The target is 6-carboxy-5,6,7,8-tetrahydropterin synthase: MICLKEFDFDAAHFLPNYNGKCEHLHGHTYKLVVKVEGTPDHEGMVLDFVRFKNLVKELVVSKLDHAFINDILPQPSAENIAVWVWQQLETPLHGPNYHLFEVEVWETKTSGIIYRGETC

The starting binder is a nanobody, numbered sequentially along its chain: QVQLQESGGGLVQAGGSLRLSCAGSGRTDGIFLWAWFRQAPGKEREFVSSISWSGSRTVYRDSVKGRFTIARDNAANAVYLQMNSLKPEDTAVYYCAALVSHEEDAYWGQGTQVTVSS

Here is the predicted structure of the unmutated complex.
Amino acid sequence: MICLKEFDFDAAHFLPNYNGKCEHLHGHTYKLVVKVEGTPDHEGMVLDFVRFKNLVKELVVSKLDHAFINDILPQPSAENIAVWVWQQLETPLHGPNYHLFEVEVWETKTSGIIYRGETC
Amino acid sequence: QVQLQESGGGLVQAGGSLRLSCAGSGRTDGIFLWAWFRQAPGKEREFVSSISWSGSRTVYRDSVKGRFTIARDNAANAVYLQMNSLKPEDTAVYYCAALVSHEEDAYWGQGTQVTVSS
């Protein structure tokens, strides 16, 4: 059983090594989707949605929203943002009956990255 | 759309100070981040500093940390860059930029020249 929460944040970046030009400062309203997989506990829940929301807001959204992402990640691609988000959430979203299943980072309504914790 | 106008540039001796201003006008209600960039002759435009619209987050290029301070005035729809301990290497055209929610491209001012003589 999968429970999920969606979040929005505004952030900016530039890609200094993309085609050798650095004058393209970009902003996105990102959509973040976080999915936790597990089984219902003794209260019939995989994970309490208020606790889930507060963890993601505190550990991820509060750090990315209204941020210049190049300060956090030297290569601020959606792929690298998704990996960074996973790294922040994997331990806090791990419990006896659940674990982090998936992170999605969408730069636009049609362009997104889905990451499930793969190691290279 | 957002219009940005920089001011406060000029000629200053090394070790001196300048305060840059950038005034925003037009549809400013969606701005989430202000930034300063600079471009020296023959070089790429480079990031200098940014501040979130709320003022709660500031970022500085390493080479200006401790010398430059970014600030925002909500009532004026303006962003400022206080530049202290200026060096000849700080000589550039300084550009203000604003990022707006749901828009990918930044808005840019026309720039203000800063020249630091030795």
């Amino acid at each position: 059983m999968i429970c999920l929460k969606e979040f929005d944040f505004d952030a900016a970046h530039f890609l200094p090594n993309y085609n050798g030009k650095c004058e393209h400062l970009h902003g996105h309203t990102y959509k973040l989707v976080v999915k936790v997989e597990g089984t219902p506990d003794h209260e019939g829940m995989v994970l309490d949605f208020v606790r889930f929301k507060n963890l993601v807001k505190e550990l991820v959204v509060s750090k990315l929203d209204h941020a210049f992402i190049n300060d956090i990640l030297p290569q601020p691609s959606a792929e690298n943002i998704a990996v960074w988000v996973w790294q922040q959430l994997e331990t806090p979203l791990h419990g006896p009956n659940y674990h982090l299943f998936e992170v999605e980072v969408w730069e636009t309504k049609t362009s997104g990255i889905i990451y499930r914790g793969e190691t290279c | 759309q957002v219009q940005l106008q920089e001011s406060g540039g000029g000629l200053v001796q090394a070790g001196g100070s300048l305060r840059l201003s950038c005034a925003g006008s037009g549809r400013t209600d969606g701005i989430f981040l202000w930034a300063w960039f600079r471009q020296a002759p023959g070089k790429e435009r480079e990031f200098v500093s940014s501040i979130s619209w709320s003022g709660s987050r500031t970022v500085y290029r390493d080479s200006v940390k401790g010398r430059f301070t970014i600030a925002r005035d909500n009532a004026a729809n303006a962003v400022y860059l206080q530049m202290n301990s200026l060096k000849p290497e700080d000589t550039a055209v300084y550009y203000c930029a604003a990022l707006v929610s749901h828009e990918e491209d930044a808005y840019w001012g026309q720039g203000t020249q800063v020249t630091v003589s030795s």

All structures and binding effects described here were computed rather than measured.

## Step 1: Positions 55, 99 and 102

The binder received leucine in place of Gly55 in CDR2 and, in CDR3, isoleucine in place of Leu99 and glycine in place of His102. Computed binding went up, and all three mutations were carried forward.

Ile99 kept leucine's contacts with the target's Ala12 and Leu25 and also reached His26, so its branched shape may suit this largely nonpolar patch. Gly102 gave up histidine's hydrogen bonds to target Thr29, while Leu55 made no lasting contact. Elsewhere, binder Leu33 met target Leu25, and binder Arg57 traded target Lys63 for a salt bridge with Asp71. No single mutation could be credited.

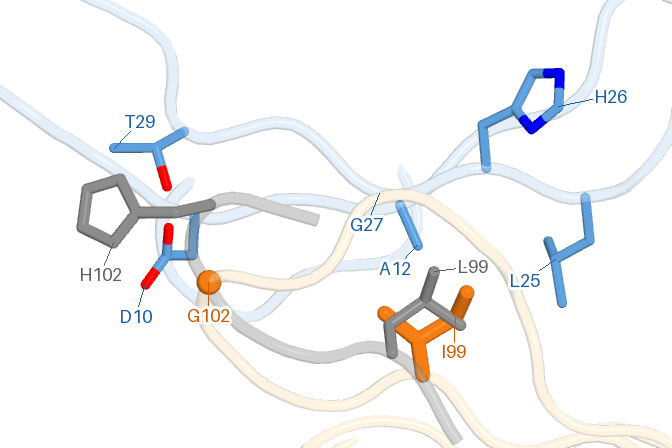
Isoleucine in place of Leu99 and glycine in place of His102 near target Asp10, Ala12, Leu25, His26 and Thr29, with old side chains gray, new ones orange and target residues blue. The close-ups each come from a single predicted structure, whose polar contacts are dashed; the description keeps to bonds found in a majority of the models.

## Step 2: Positions 32 and 33

In CDR1, methionine in place of Phe32 and arginine in place of Leu33 were predicted to weaken binding greatly, and neither was kept.

The variant could not be placed reliably on the target. Phe32 had rested against the target's Asp10, Ala11, Ala12 and His66, and Leu33 against Leu25 and Phe68. Losing a flat ring or pushing a charge between hydrophobic side chains could each have been responsible.

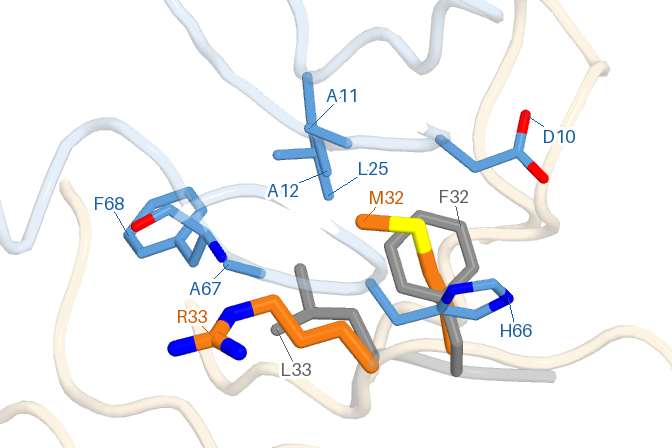
Methionine in place of Phe32 and arginine in place of Leu33, laid onto the earlier pose near target Asp10, Ala12, Leu25, His66 and Phe68.

## Step 3: Positions 102 and 105

With aspartate in place of Gly102 and glycine in place of Asp105, both in CDR3, computed binding went down. The pair was dropped.

Both positions only grazed the target, before and after, but the binder settled differently. Its Leu33 lost target Leu25, Ile99 lost His26, and Glu104 lost a backbone hydrogen bond to Gly27. The cost probably came from a change in how the loop sat.

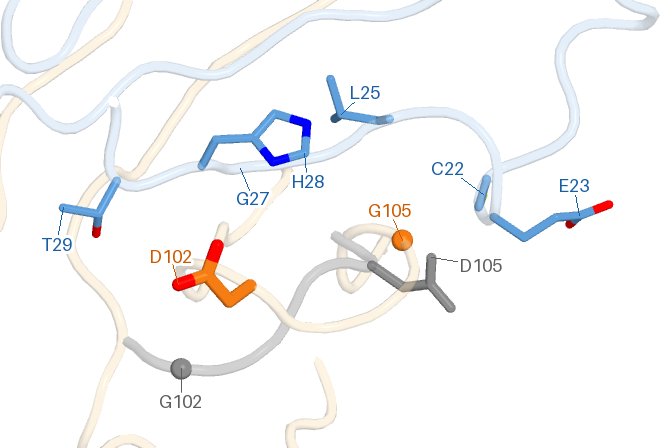
Aspartate in place of Gly102 and glycine in place of Asp105 near target Glu23, Leu25, Gly27 and Thr29, with the old binder laid onto the new pose.

## Step 4: Position 52

Leucine in place of Ser52 in CDR2 was predicted to strengthen binding, and this became the best design so far.

Serine had only brushed the target's His66, whereas leucine lay against Ala67 in the same loop. Added nonpolar surface beside that loop plausibly helped. Farther off, binder Glu104 gained a hydrogen bond to target His28, and binder Phe32 lost touch with Asp10.

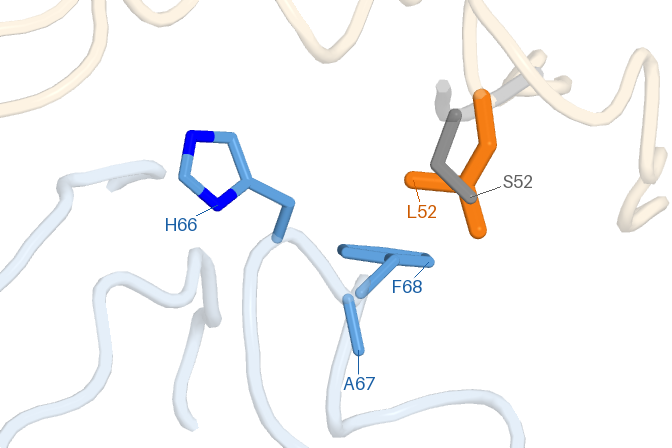
Leucine in place of Ser52 beside target His66, Ala67 and Phe68.

## Step 5: Positions 32, 50 and 101

Leucine in place of Phe32, glycine in place of Ser50 and aspartate in place of Ser101 sent computed binding sharply down. All were discarded.

No trustworthy binding arrangement emerged. The mutations removed the ring lying over the target's Ala11, Ala12 and His66, the side chain touching Phe68, and the hydroxyl that hydrogen-bonded to Asp10 and His66. Aspartate at 101 might also have repelled target Asp10, though these effects could not be separated.

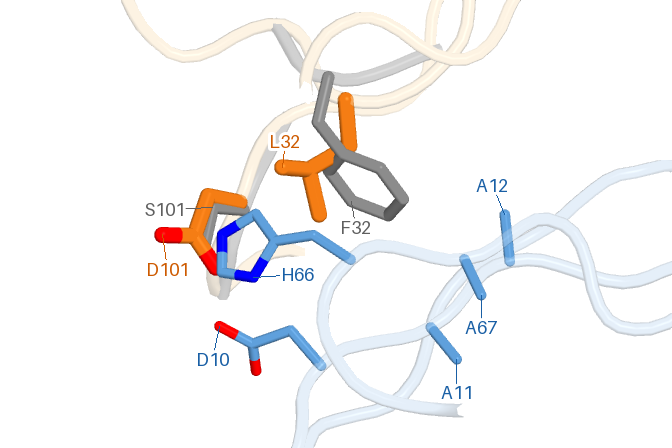
Leucine in place of Phe32 and aspartate in place of Ser101, laid onto the earlier pose near target Asp10, Ala11, Ala12 and His66.

## Step 6: Position 54

Arginine in place of Ser54 in CDR2 left computed binding essentially unchanged and was not adopted.

Neither side chain engaged the target consistently, so the new charge had no evident partner. The hydrogen bond from binder Glu104 to target His28 disappeared without apparent cost, suggesting that it contributed little.

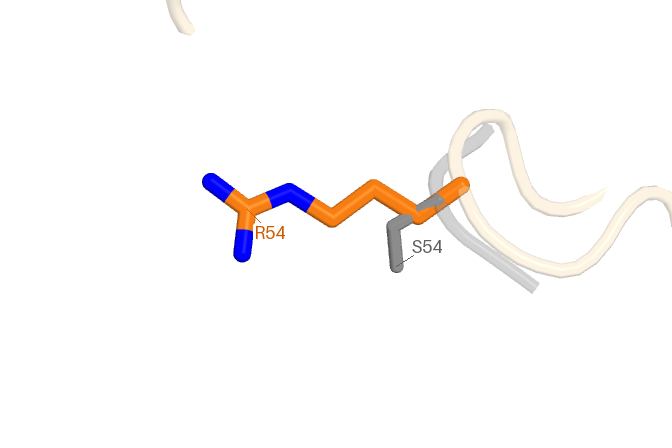
Arginine in place of Ser54, with no target residue close enough to be drawn.

## Step 7: Positions 52 and 54

Threonine in place of Leu52 was combined with arginine in place of Ser54, and computed binding rose. Both were carried forward.

Thr52 lightly touched the target's His66 and Phe68, where leucine had leaned on Ala67. Arg54 skimmed target Ser62, and binder Phe32 regained Asp10. Since arginine alone had made no difference, the gain probably came from threonine or from the pairing. Threonine retains some nonpolar surface with less bulk, but such light contacts did not fully explain the result.

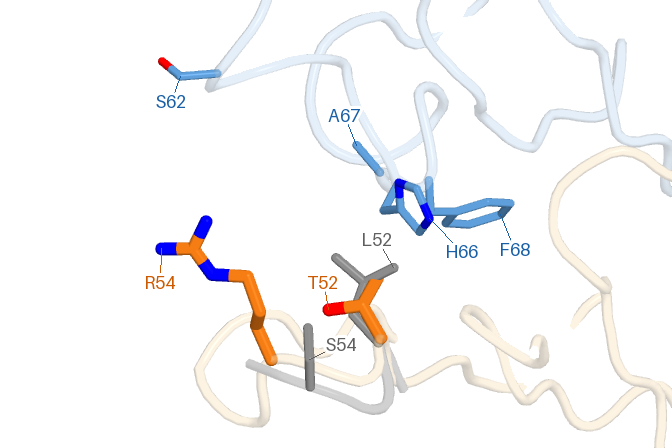
Threonine in place of Leu52 and arginine in place of Ser54 near target Ser62, His66, Ala67 and Phe68.

## Step 8: Positions 57, 101 and 105

A large drop in computed binding followed from phenylalanine in place of Arg57, threonine in place of Ser101 and glutamate in place of Asp105. None was retained.

Phe57 could not reproduce arginine's salt bridge with the target's Asp71. Thr101 still hydrogen-bonded to target His66 but merely pressed against Asp10, and Glu105 just reached His26. The lost polar bonds to the target's aspartates were plausible causes, and new contacts from binder Phe37 and Phe47 to target Glu23 did not compensate.

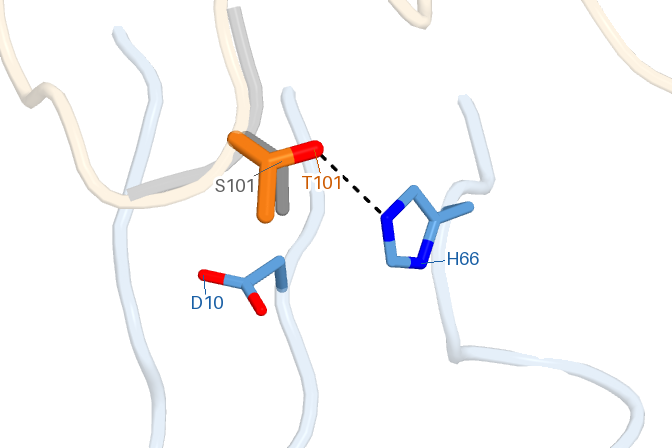
Threonine in place of Ser101 beside target Asp10 and His66.

## Step 9: Position 105

Phenylalanine in place of Asp105 was predicted to weaken binding, so aspartate stayed.

Neither residue held a contact with the target, which left the result unexplained at the interface. Aspartate may support the shape of CDR3 or simply suit a position facing solvent.

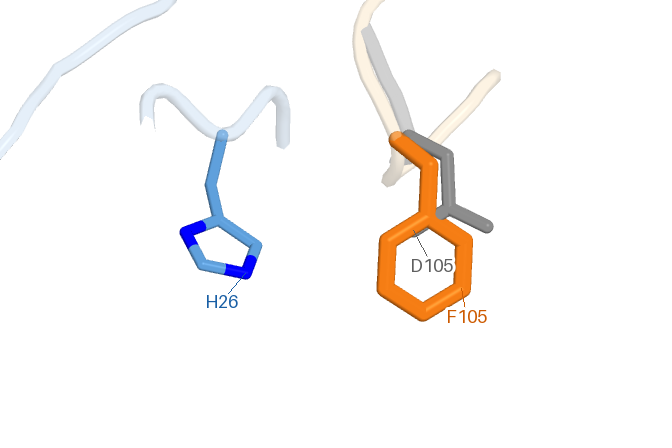
Phenylalanine in place of Asp105 near target His26.

## Step 10: Position 106

Computed binding held about level with proline in place of Ala106 in CDR3, and the mutation was set aside.

Proline sat against the target's Leu25 just as alanine had, so either small nonpolar residue seemed adequate. A new hydrogen bond from the backbone of binder Phe47 to target Glu23 brought no clear benefit.

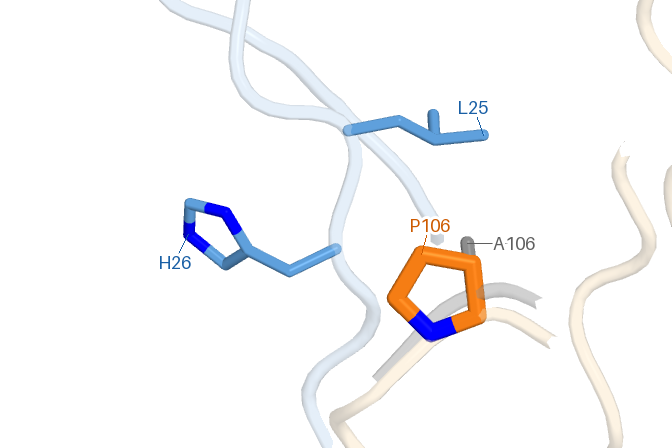
Proline in place of Ala106 beside target Leu25 and His26.

## Step 11: Positions 52, 56 and 101

Serine in place of Thr52, glycine in place of Ser56 and threonine in place of Ser101 lowered computed binding. The best design so far stood.

Ser52 lost threonine's light contact with the target's His66 and Phe68, and position 56 stayed clear of the target. Thr101 again failed to hydrogen-bond to target Asp10, although the backbone of binder Gly102 now did. The changes at 52 and 101 both echoed earlier steps, but neither was isolated here.

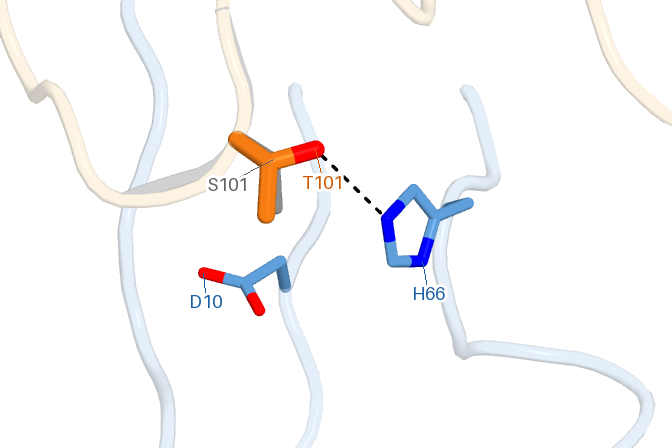
Threonine in place of Ser101 next to target Asp10 and His66.

## Step 12: Position 56

Asparagine in place of Ser56 in CDR2 made no appreciable difference to computed binding and was not kept.

Both small polar residues stayed off the target, which likely explained the tolerance. Neighboring binder Leu55 came to rest on target Ala67 without an evident gain.

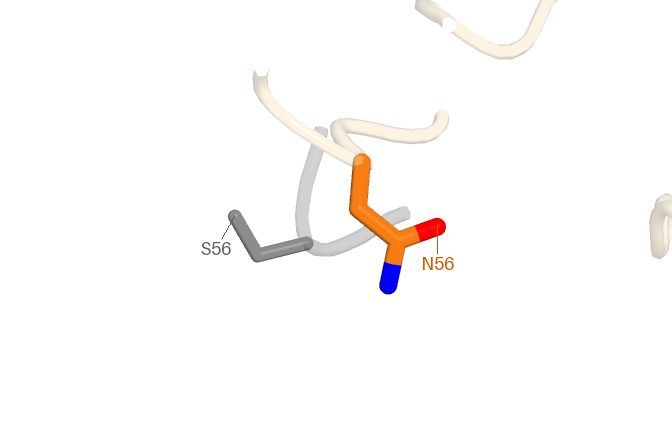
Asparagine in place of Ser56, with the old binder laid onto the new pose and no target residue close enough to be drawn.

## Step 13: Positions 35, 50 and 59

This step put serine in place of Ala35, threonine in place of Ser50 and threonine in place of Val59. Together they were predicted to weaken binding and were dropped.

Position 35 still brushed the target's Leu25, and positions 50 and 59 still touched Phe68. Thr59 added a hydrogen bond to target Asp71, but binder Arg57 lost its salt bridge to that residue, and binder Leu33 lost Leu25. The new hydroxyl may have competed with arginine, exchanging a charged pair for a less useful bond.

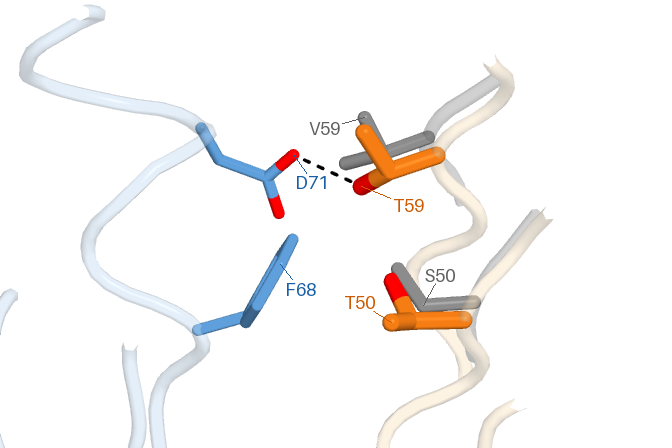
Threonine in place of both Val59 and Ser50 beside target Phe68 and Asp71.

## Step 14: Position 104

With tyrosine in place of Glu104 in CDR3, computed binding stayed about the same, and glutamate was retained.

Tyrosine lay against the target's His26 and His28 and hydrogen-bonded to His26. Both residues made the same backbone-to-backbone hydrogen bond with target Gly27, so the main chain probably mattered more than the side chain along this strand.

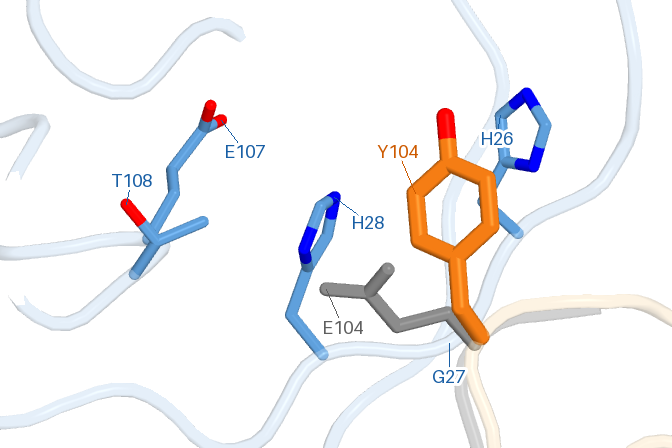
Tyrosine in place of Glu104 near target His26, Gly27 and His28.

## Step 15: Position 99

Lysine in place of Ile99 was predicted to weaken binding severely and was rejected.

Lysine touched the target's Leu25 and Gly27 but lost Ala12 and His26, and the binder moved. Its Phe32 left target Ala12, Leu33 left Phe68, and Phe47 left Phe14, with other contacts forming instead. A long, charged side chain apparently could not fill a site that had accommodated leucine and isoleucine.

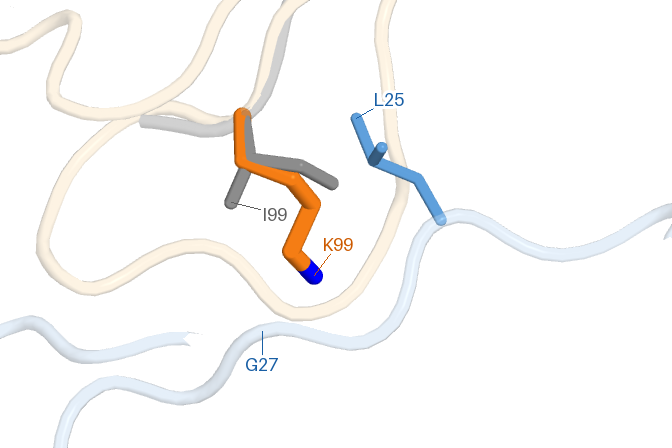
Lysine in place of Ile99 near target Leu25 and Gly27, with the old binder laid onto the new pose.

## Step 16: Positions 50 and 105

Computed binding fell steeply with asparagine in place of Ser50 and serine in place of Asp105. Neither went forward.

Asn50 still touched the target's Phe68, but the binder's framework Phe47 no longer did, perhaps because the larger amide crowded it. Ser105 remained away from the target, though replacing that aspartate had been costly on its own in step 9. Added contacts from binder Gly102 to target Asp10 and from Glu104 to Gly27 did not offset the loss.

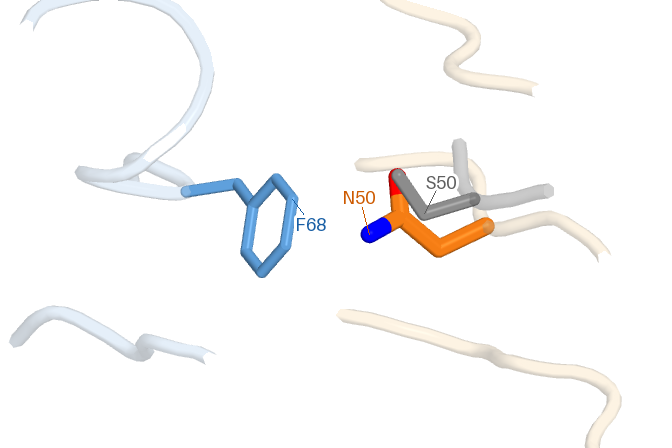
Asparagine in place of Ser50 beside target Phe68.

## Step 17: Positions 32 and 59

Valine in place of Phe32 and tyrosine in place of Val59 brought computed binding far down, and both were discarded.

The complex could not be modelled with any certainty, as with every variant lacking Phe32. Valine was probably too short to span the target's Asp10, Ala11, Ala12 and His66, while tyrosine may have been too large for the spot beside Phe68 and Asp71.

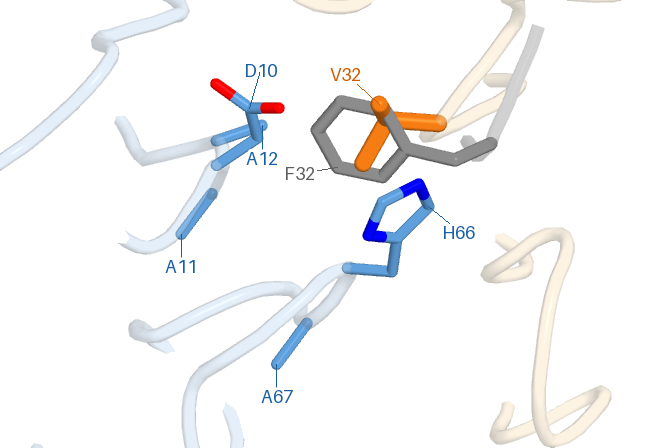
Valine in place of Phe32 near target Asp10, Ala11, Ala12 and His66.

## Step 18: Positions 34 and 53

Tyrosine in place of Trp34 in CDR1 and leucine in place of Trp53 in CDR2 raised computed binding. Both were kept.

Neither position made sustained contact with the target, before or after. Binder Leu55 settled onto target Ala67, and binder Ser101 lost its hydrogen bond to His66. The contacts did not explain the gain, since Leu55 had done the same in step 12 to no effect. The smaller side chains may have let the loops sit more favorably.

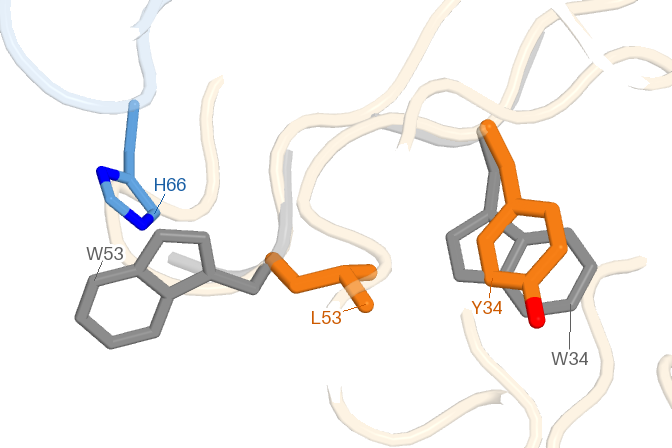
Leucine in place of Trp53 and tyrosine in place of Trp34, shown with target His66.

## The resulting design

The design from step 18 was the best overall: QVQLQESGGGLVQAGGSLRLSCAGSGRTDGIFLYAWFRQAPGKEREFVSSITLRLSRTVYRDSVKGRFTIARDNAANAVYLQMNSLKPEDTAVYYCAAIVSGEEDAYWGQGTQVTVSS

It carried Tyr34, Thr52, Leu53, Arg54, Leu55, Ile99 and Gly102, and was predicted to bind much more strongly than the starting nanobody, with a confidently modelled interface. In this complex, Thr52 rested on the target's Ala67 and Phe68, and Arg54 formed a salt bridge with target Asp65 and a hydrogen bond to its backbone.

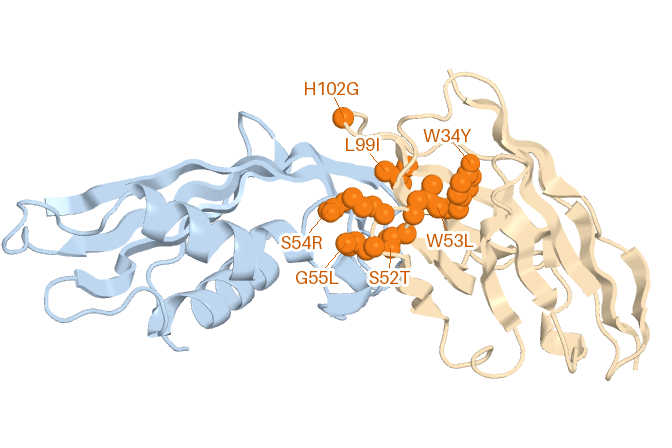
The whole final complex, with the target pale blue, the binder pale orange and the side chains that differ from the start as orange spheres.

## What this target wants from a binder

The predictions favored a hydrophobic center over the target's Ala12, Phe14, Leu25 and Phe68, supplied by the binder's Phe32, Leu33, Ile99 and framework Phe37 and Phe47. Position 99 called for a branched aliphatic residue. Position 32 appeared to need its aromatic ring, although it was never changed alone. Around target Ala67 and Phe68, compact side chains did best: serine at 50, threonine at 52 and valine at 59. Alanine or proline served at 106.

At the rim, the favored designs paired binder Arg57 with target Asp71, Arg54 with Asp65 and Ser101 with Asp10, and bonded the backbone of residue 104 to Gly27. Positions 56 and 104 tolerated the alternative side chains tried alone. Away from direct contact, the predictions preferred keeping Asp105 and using the smaller Tyr34 and Leu53 together.

They argued against putting charge into the hydrophobic center, adding bulk at 50 or 59, and giving up the Arg57 salt bridge, though only the first was tested by a single mutation. Extra contacts at the edge were not enough by themselves to raise computed binding.